Shaping a nanobody against an Xre-like antitoxin protein

The target was an antitoxin Xre-like helix-turn-helix domain-containing protein from Leisingera sp., possibly one domain of it: MTVDEDELRAIMGAVQRLFALWQLTDEQSAVLLGVTEKTWVRFRSGDHDGPIAADIWKRAANLLSIHASLQVLIGKPQCLKWIHRPNSAPMFAGQSALNTMIDGGLPAIERVKEYLQAELAQ

The starting binder was a nanobody of 117 residues: QVQLQESGGGLVQPGGSLRLSCAASGSISFFLEVGWYRQAPGKQREPVAISQLFGPPQYAEPVKGRFTISRDNAQNKVYLQMNSLKPEDTAVYYCWLLPIDELEPSWGQGTQVTVSS

Predicted starting complex, target first:
Amino acid sequence: MTVDEDELRAIMGAVQRLFALWQLTDEQSAVLLGVTEKTWVRFRSGDHDGPIAADIWKRAANLLSIHASLQVLIGKPQCLKWIHRPNSAPMFAGQSALNTMIDGGLPAIERVKEYLQAELAQ
Amino acid sequence: QVQLQESGGGLVQPGGSLRLSCAASGSISFFLEVGWYRQAPGKQREPVAISQLFGPPQYAEPVKGRFTISRDNAQNKVYLQMNSLKPEDTAVYYCWLLPIDELEPSWGQGTQVTVSS
Repeated sequence: MTVDEDELRAIMGAVQRLFALWQLTDEQSAVLLGVTEKTWVRFRSGDHDGPIAADIWKRAANLLSIHASLQVLIGKPQCLKWIHRPNSAPMFAGQSALNTMIDGGLPAIERVKEYLQAELAQ
Repeated sequence: QVQLQESGGGLVQPGGSLRLSCAASGSISFFLEVGWYRQAPGKQREPVAISQLFGPPQYAEPVKGRFTISRDNAQNKVYLQMNSLKPEDTAVYYCWLLPIDELEPSWGQGTQVTVSS
């Protein structure tokens, strides 16, 4: 799948708004996207030009999908709190989903998305 | 805000088919996620089919192999092909869309599907 410049801009704008709703620090936001904090600050300010690496926009799209799944599964406002709560499910082993994704990068983000999609399918 | 209009519901005999359609209005050119939910009388709204920008569609177990979600990106429409319909498929079916540039999904008003002999 190819993603054009307008789609990338839309994805990156939406993930900024999501990270604000999740009340993430700039450090947490940067790690989740796999960028430096300086790069994240540029994204947040709208100063970014040129192409974005596939890893970065895949992380952003997967995080948006996680949020959409949570809105369906548990609704507002709990969908915004879930990622911060310690979770005893085996894949989280007592960590929050947020810390699991920060520690594990894109593969962990993909696993959280798959976990929530499995919950939707049931 | 995007407005959604469902169509294609109705009365059908067991074993029959229906194709639900959902047209999006507004300025949205693409969707991050699209889906169909249903609600039978006295029950909670449940997911039926979810199509995401990446990866394969997800289906609720009772409808796997019988229902197919698809999208027409050029016309901003999403479809639910419903085959081999059963009385337990009787419900109001709602489409929902998550535009790529928004965090909140939009819901349709619903379309009635009744499967009865």

The site was mostly helical. Target residues Ala10, Ile11, Ala14, Leu18, Ala61, Leu64, Ala68 and Val72 offered nonpolar surface, while Glu7, Arg17, Ser65, Gln71, Lys113, Glu114, Gln117 and the loop residue Lys76 offered polar partners. Numbering runs sequentially along each chain and follows no antibody scheme. Nothing was measured; all structures and outcomes here are computed predictions. Each round mutated the best design so far, called the incumbent.

In round 1, the call for Phe30Ile was that predicted binding went up. In CDR1, the binder's first recognition loop, phenylalanine had rested against target Glu7 and Ala10, and isoleucine kept only Glu7. The smaller side chain may have fitted more comfortably, though the contacts alone did not explain the gain. The mutation was kept.

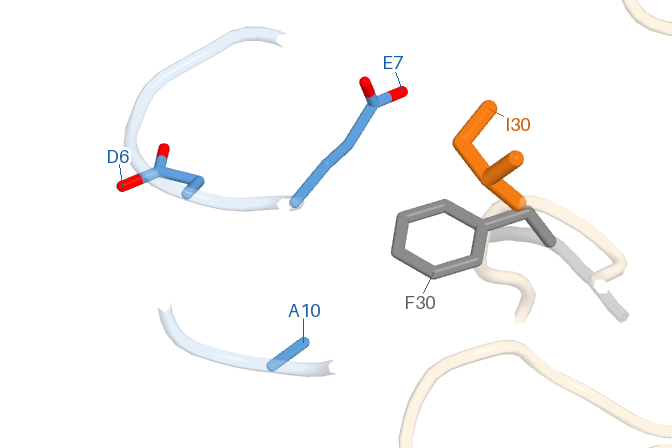
Phe30Ile near target Asp6, Glu7 and Ala10, with the old side chain gray, the new one orange and target residues blue. In every panel, a dashed line is a polar contact in that particular model; a bond that most other predictions lack is treated as absent in the text.

Round 2 gave mutant Ile50Val, and modelled binding was diminished. Neither side chain at this CDR2 position touched the target steadily, and binder Leu53 even gained contact with target Glu7, so the loss had no evident cause at the interface. Ile50 stayed.

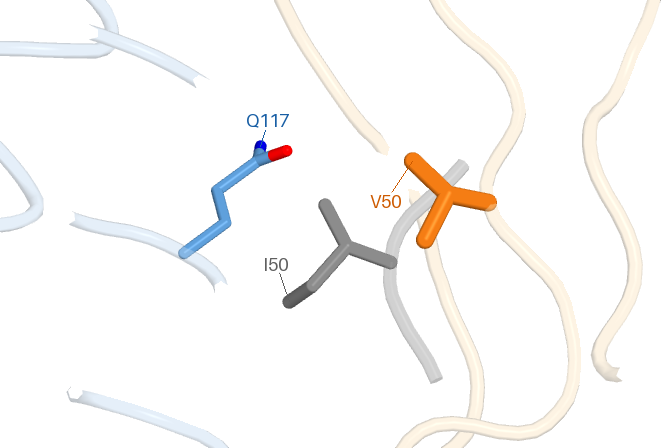
Ile50Val, shown with target Gln117.

Carrying Glu104His in round 3, the binder was predicted to bind less well than the incumbent. The CDR3 glutamate had formed a salt bridge with target Lys76, whereas histidine found no lasting partner. Other contacts rearranged, and binder Gln52 lost its hydrogen bond to target Lys113. Giving up the charge pair with no local replacement probably contributed, and the mutation was dropped.

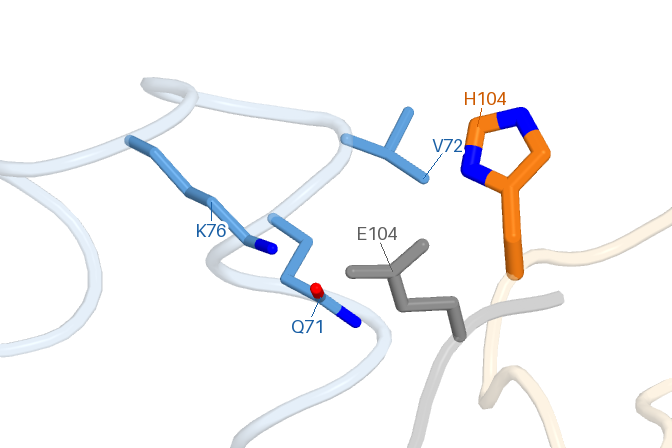
Glu104His, shown with target Gln71, Val72 and Lys76.

In round 4, the modelled complex bearing Glu104Leu was about as tight as the incumbent's. The salt bridge disappeared again, but leucine leaned on target Gln71, and the binder shifted so that its Glu102 backbone hydrogen-bonded to the same residue. These contacts may have supplied the compensation that histidine lacked. Glu104 remained.

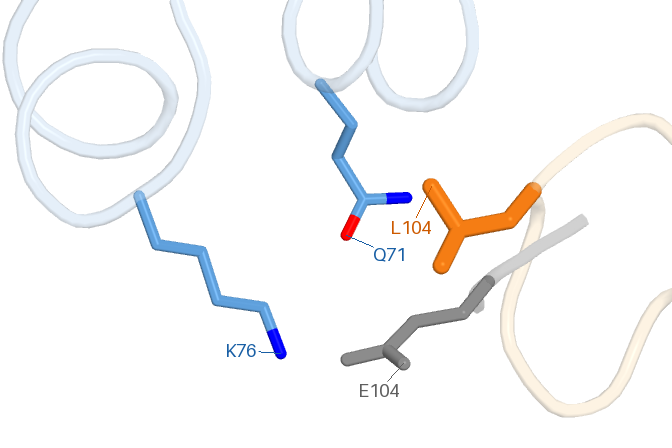
Glu104Leu, shown with target Gln71 and Lys76.

Gln58Arg, in round 5, was predicted to be a large improvement. The CDR2 glutamine had made no stable contact, while arginine lay against target Gln117 and hydrogen-bonded to it. Its greater reach plausibly brought an idle position into the interface. This design became the incumbent.

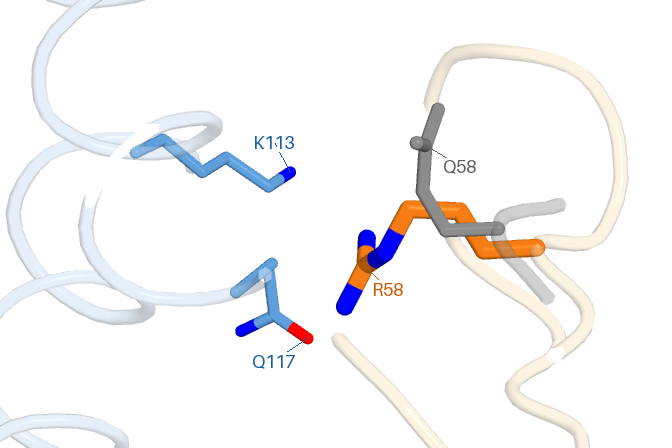
Gln58Arg, shown with target Lys113 and Gln117.

The entry for round 6, Phe54Leu/Leu98Ile/Pro105Leu, was a computed improvement on the incumbent. In CDR2, Leu54 kept target Met1 and Ala61, gave up Trp57 and added a backbone hydrogen bond to Lys113. In CDR3, Ile98 retained target Ala68 and also reached Gln71. Binder Pro105 had only grazed target Gln71, but leucine lay against both Gln71 and Val72 and bonded to Gln71 through its backbone.

Unlike proline, leucine has a backbone NH and more freedom to turn, which may have helped. However, the binder also shifted, its Leu103 leaving target Ala14 and Arg17, and no single mutation could be credited. All three were carried forward.

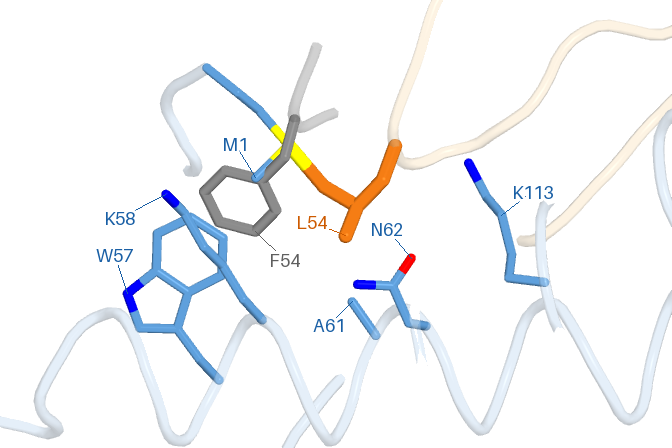
Phe54Leu, shown with target Met1, Trp57, Ala61 and Lys113.

For Glu33Gly in round 7, the call on predicted binding was flat. The CDR1 glutamate had hydrogen-bonded to target Ser65 and Gln117 and touched Ala68, and glycine did none of this. Binder Gln52 switched its hydrogen bonding from target Lys113 to Ser69, Gln117 and the Ser65 backbone, perhaps covering the loss. The incumbent stood.

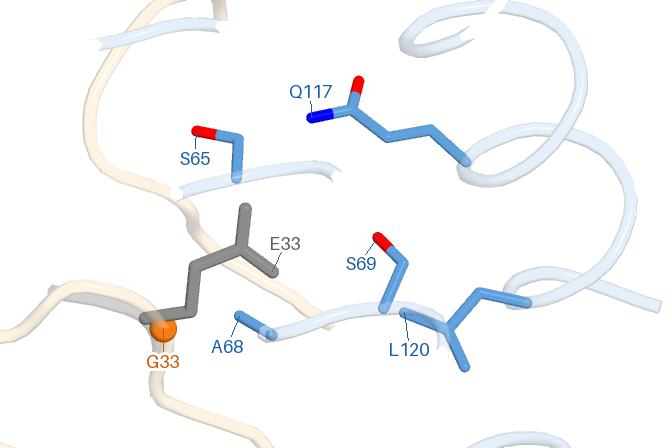
Glu33Gly, shown with target Ser65, Ala68, Ser69 and Gln117.

Round 8 produced mutant Leu32His/Tyr59Trp/Leu103Met, whose predicted binding was greatly diminished. In CDR1, Leu32 had covered target Leu64 and Ala68; histidine kept Leu64 and made hydrogen bonds to Ser65 and the Ala61 backbone. In CDR2, Trp59 lost tyrosine's faint touch on target Ala121. In CDR3, Met103 added target Ala14 and Arg17 to Leu18 and Leu64, while binder Ile100 lost its backbone bond to Arg17. Burying a polar ring may have cost more than the new bonds repaid, but the cause was not isolated. None was kept.

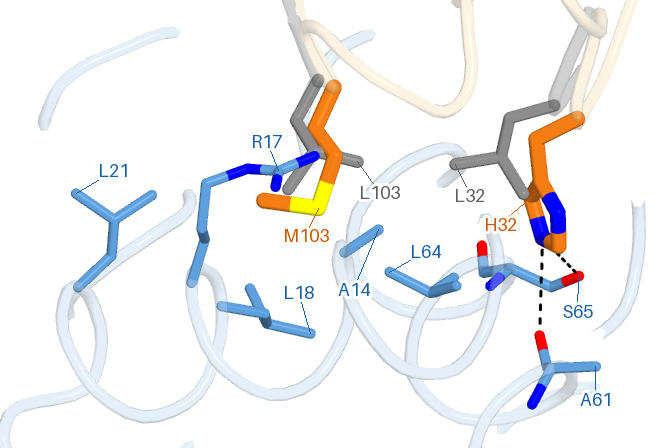
Leu103Met and Leu32His, shown with target Ala14, Arg17, Leu18, Ala61, Leu64 and Ser65.

With Arg58His in round 9, the binder was essentially unchanged in modelled binding. By now the arginine formed a salt bridge with target Glu114 as well as resting on Gln117. Histidine kept only the Gln117 contact, suggesting that reaching this residue mattered more than the charge, although new contacts elsewhere may have compensated. Arg58 stayed.

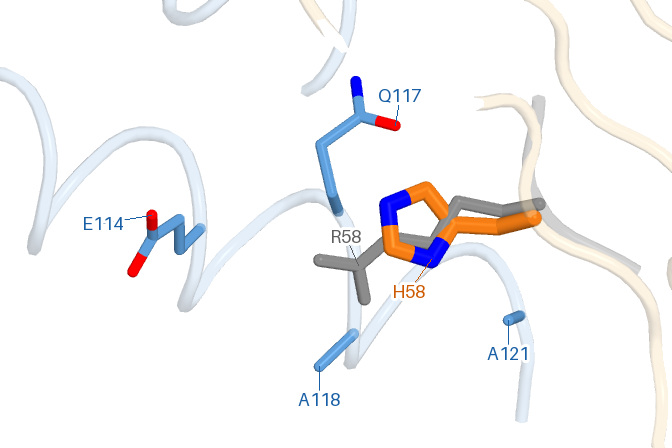
Arg58His, shown with target Glu114, Gln117, Ala118 and Ala121.

In round 10, the complex bearing Leu103Gln was predicted to be far looser than the incumbent's. Glutamine preserved the backbone bond to target Gln71 and hydrogen-bonded to the Ala14 backbone, but abandoned Leu18 and Leu64. Binder Ile100 also lost its backbone bond to target Arg17. A polar amide seemed a poor substitute for hydrocarbon between those target leucines, and it was rejected.

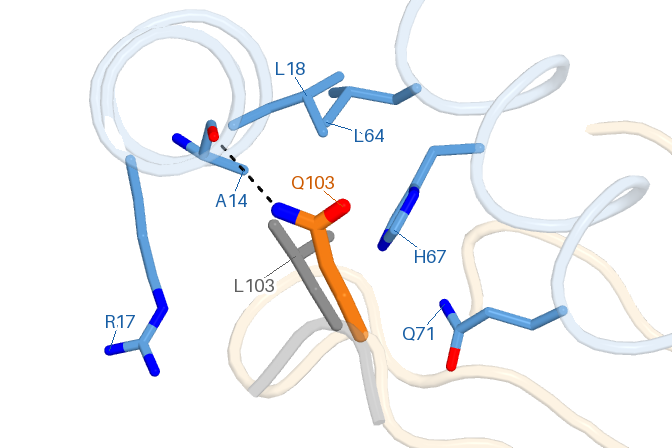
Leu103Gln, shown with target Ala14, Arg17, Leu18, Leu64 and Gln71.

Glu33Leu, in round 11, was predicted to be a wash. Leucine stayed against target Ala68 but could not hydrogen-bond to Ser65 or Gln117. Together with the glycine result, this suggested that the glutamate's bonds brought little net benefit, perhaps because a carboxylate must shed water to make them. The incumbent was retained.

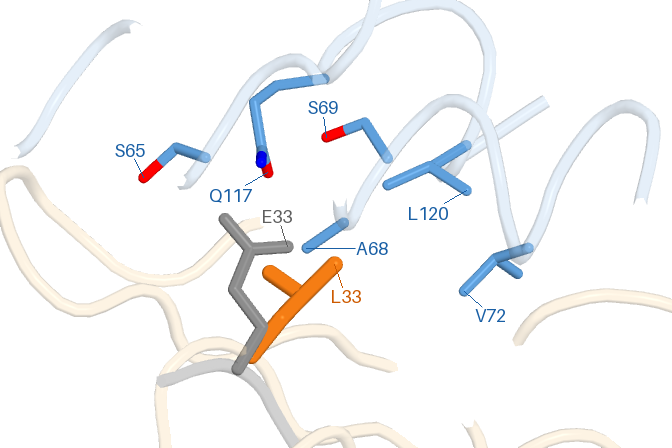
Glu33Leu, shown with target Ser65, Ala68 and Gln117.

Round 12's entry, Ile50Thr, showed no real change from the incumbent in computed binding. Isoleucine now sat against target Leu120, whereas the smaller, polar threonine only brushed Leu120 and Gln117. That packing appeared dispensable, but with nothing gained, Ile50 stayed.

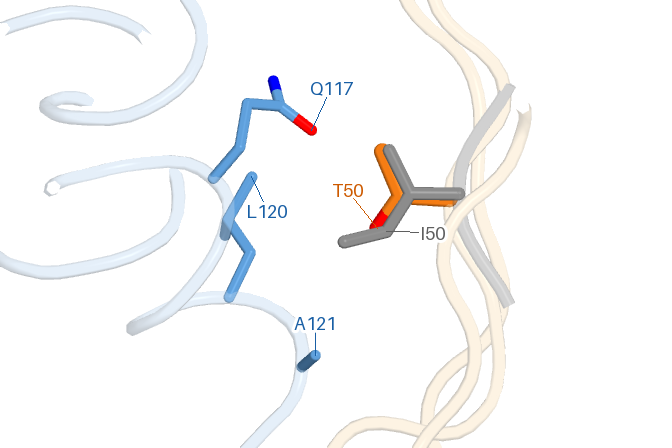
Ile50Thr, shown with target Gln117, Leu120 and Ala121.

The call for Trp96Leu in round 13 was that predicted binding held level. The CDR3 tryptophan had pressed on target Val72, which leucine scarcely reached. Binder Trp107 picked up contact with Val72, possibly standing in for the missing ring. The mutation was not adopted.

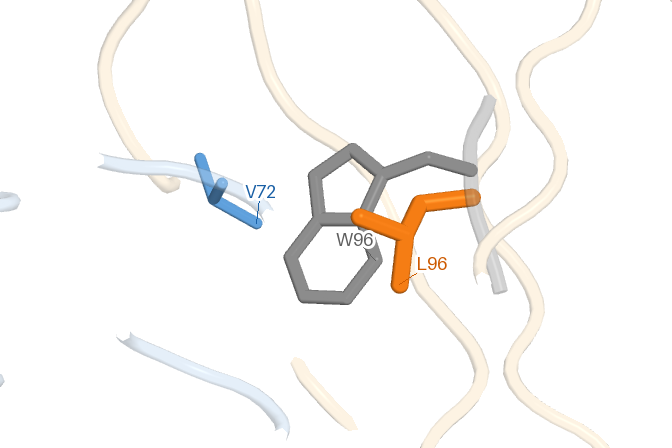
Trp96Leu, shown with target Val72.

In round 14, mutant Ile30Val/Leu53Arg/Leu103Phe had sharply diminished predicted binding. Binder Val30 touched target Ala10 as well as Glu7. In CDR2, Arg53 traded leucine's contact with target Ile11 for Met1, a hydrogen bond to the Thr2 backbone and a salt bridge with Glu7. Binder Phe103 kept target Leu64 but left Leu18 for Leu21 and His67. Losing well-fitted nonpolar contacts may have outweighed the new polar ones, though the blame could not be divided. The set was discarded.

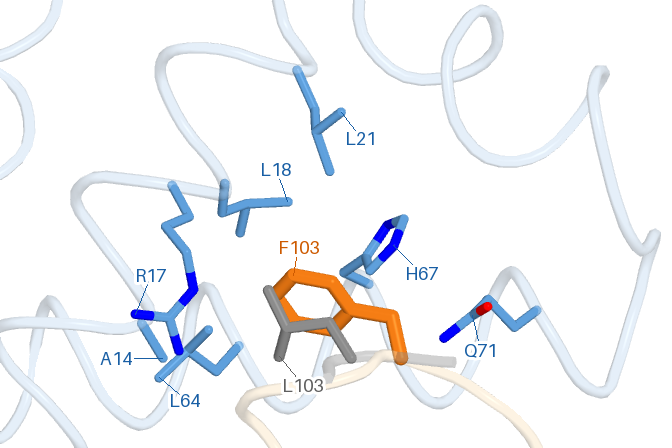
Leu103Phe, shown with target Leu18, Leu21, Leu64, His67 and Gln71.

Carrying Leu32Phe in round 15, the binder was severely impaired in modelled binding relative to the incumbent. Phenylalanine still met target Leu64 and Ala68 and added Ser65, but binder Ile98 lost target Gln71, and framework Pro47 lost target Gln122. The ring was probably too bulky to sit against this helix without disturbing other contacts. Leu32 stayed.

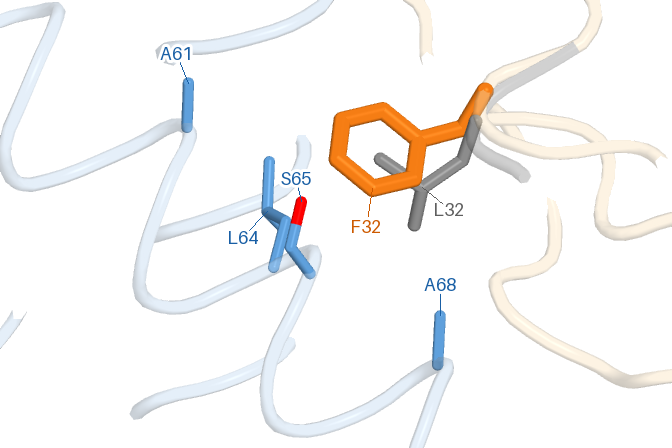
Leu32Phe, shown with target Ala61, Leu64, Ser65 and Ala68.

In round 16, the complex bearing Leu54Ile/Leu103Ile/Glu104Ala was expected to be looser than the incumbent's. Binder Ile54 gained target Trp57 but lost the backbone bond to Lys113. Binder Ile103 kept target Leu18 and exchanged Leu64 for Arg17, Leu21 and His67, while binder Ala104 could not pair with target Lys76. Any of these losses might have contributed, and the incumbent stood.

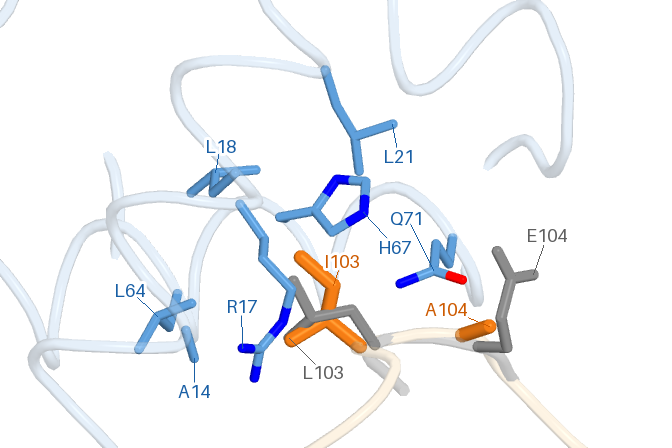
Leu103Ile and Glu104Ala, shown with target Arg17, Leu18, Leu21, Leu64, His67 and Gln71.

Leu54Ile alone, in round 17, was predicted to make little difference. Isoleucine kept target Ala61, swapped Met1 for Val3 and Ile11, and again lacked the bond to Lys113. This tolerance pointed to binder position 103, 104 or both as the likelier source of the previous setback. Leu54 remained.

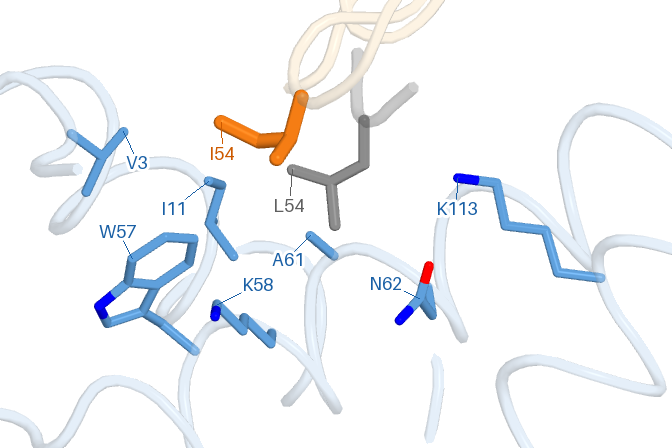
Leu54Ile, shown with target Val3, Ile11, Ala61 and Lys113.

The entry for round 18, Ile50Leu/Tyr59Gln/Asp101Asn, roughly matched the incumbent in predicted binding. Binder position 50 moved from target Leu120 to Gln117, and position 59 still only skimmed target Ala121. In CDR3, Asn101 kept the hydrogen bond to target Arg17, presumably because a bond made through the backbone needs no side-chain charge. None was carried forward.

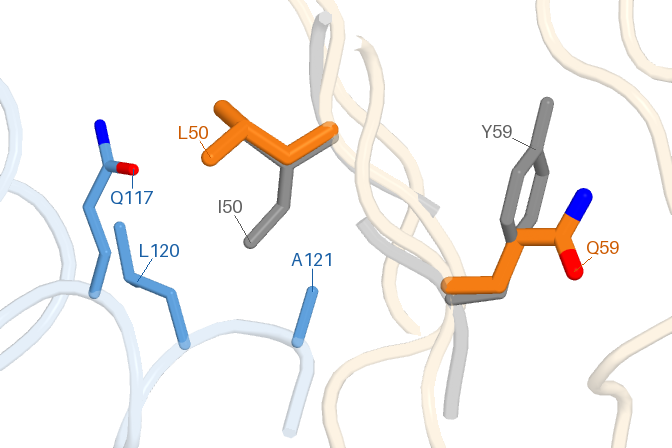
Ile50Leu and Tyr59Gln, shown with target Gln117, Leu120 and Ala121.

The best design overall was the incumbent from round 6, carrying Phe30Ile/Phe54Leu/Gln58Arg/Leu98Ile/Pro105Leu. It was predicted to bind far better than the starting nanobody, and its interface was modelled with confidence.

Its sequence was: QVQLQESGGGLVQPGGSLRLSCAASGSISIFLEVGWYRQAPGKQREPVAISQLLGPPRYAEPVKGRFTISRDNAQNKVYLQMNSLKPEDTAVYYCWLIPIDELELSWGQGTQVTVSS

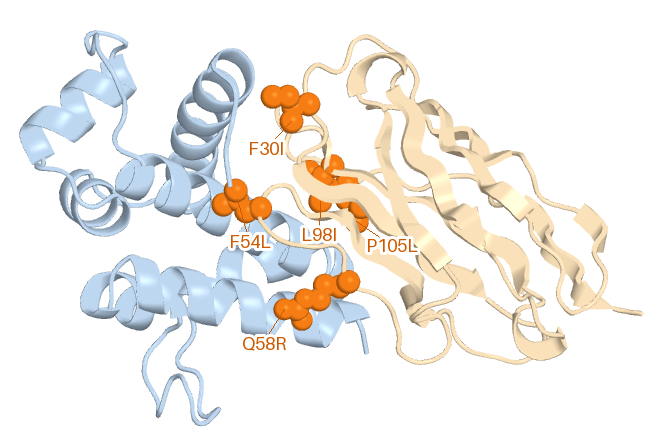
The whole final complex, with the target pale blue, the binder pale orange and the side chains that differ from the start as orange spheres.

The predictions favored a binder with leucine at positions 32 and 103, the first against target Leu64 and Ala68 and the second against Leu18 and Leu64. They favored a side chain at binder position 58 that reached target Gln117, as arginine or histidine did, and isoleucine over phenylalanine at position 30. Binder Leu54, Ile98 and Leu105 were favored as a group, meeting target Ala61, Ala68, Gln71 and Val72, while CDR3 backbone hydrogen bonds engaged target Arg17 and Gln71. Binder position 104 did best with a partner, either glutamate with target Lys76 or leucine with target Gln71.

Binder positions 33, 54, 59, 96 and 101 each tolerated some change, as did position 50, apart from valine in an earlier background. The clearest things to avoid were a bulky ring at binder position 32 and a polar side chain at 103. Every design that replaced either leucine was predicted to bind less well, even when it gained hydrogen bonds or a salt bridge.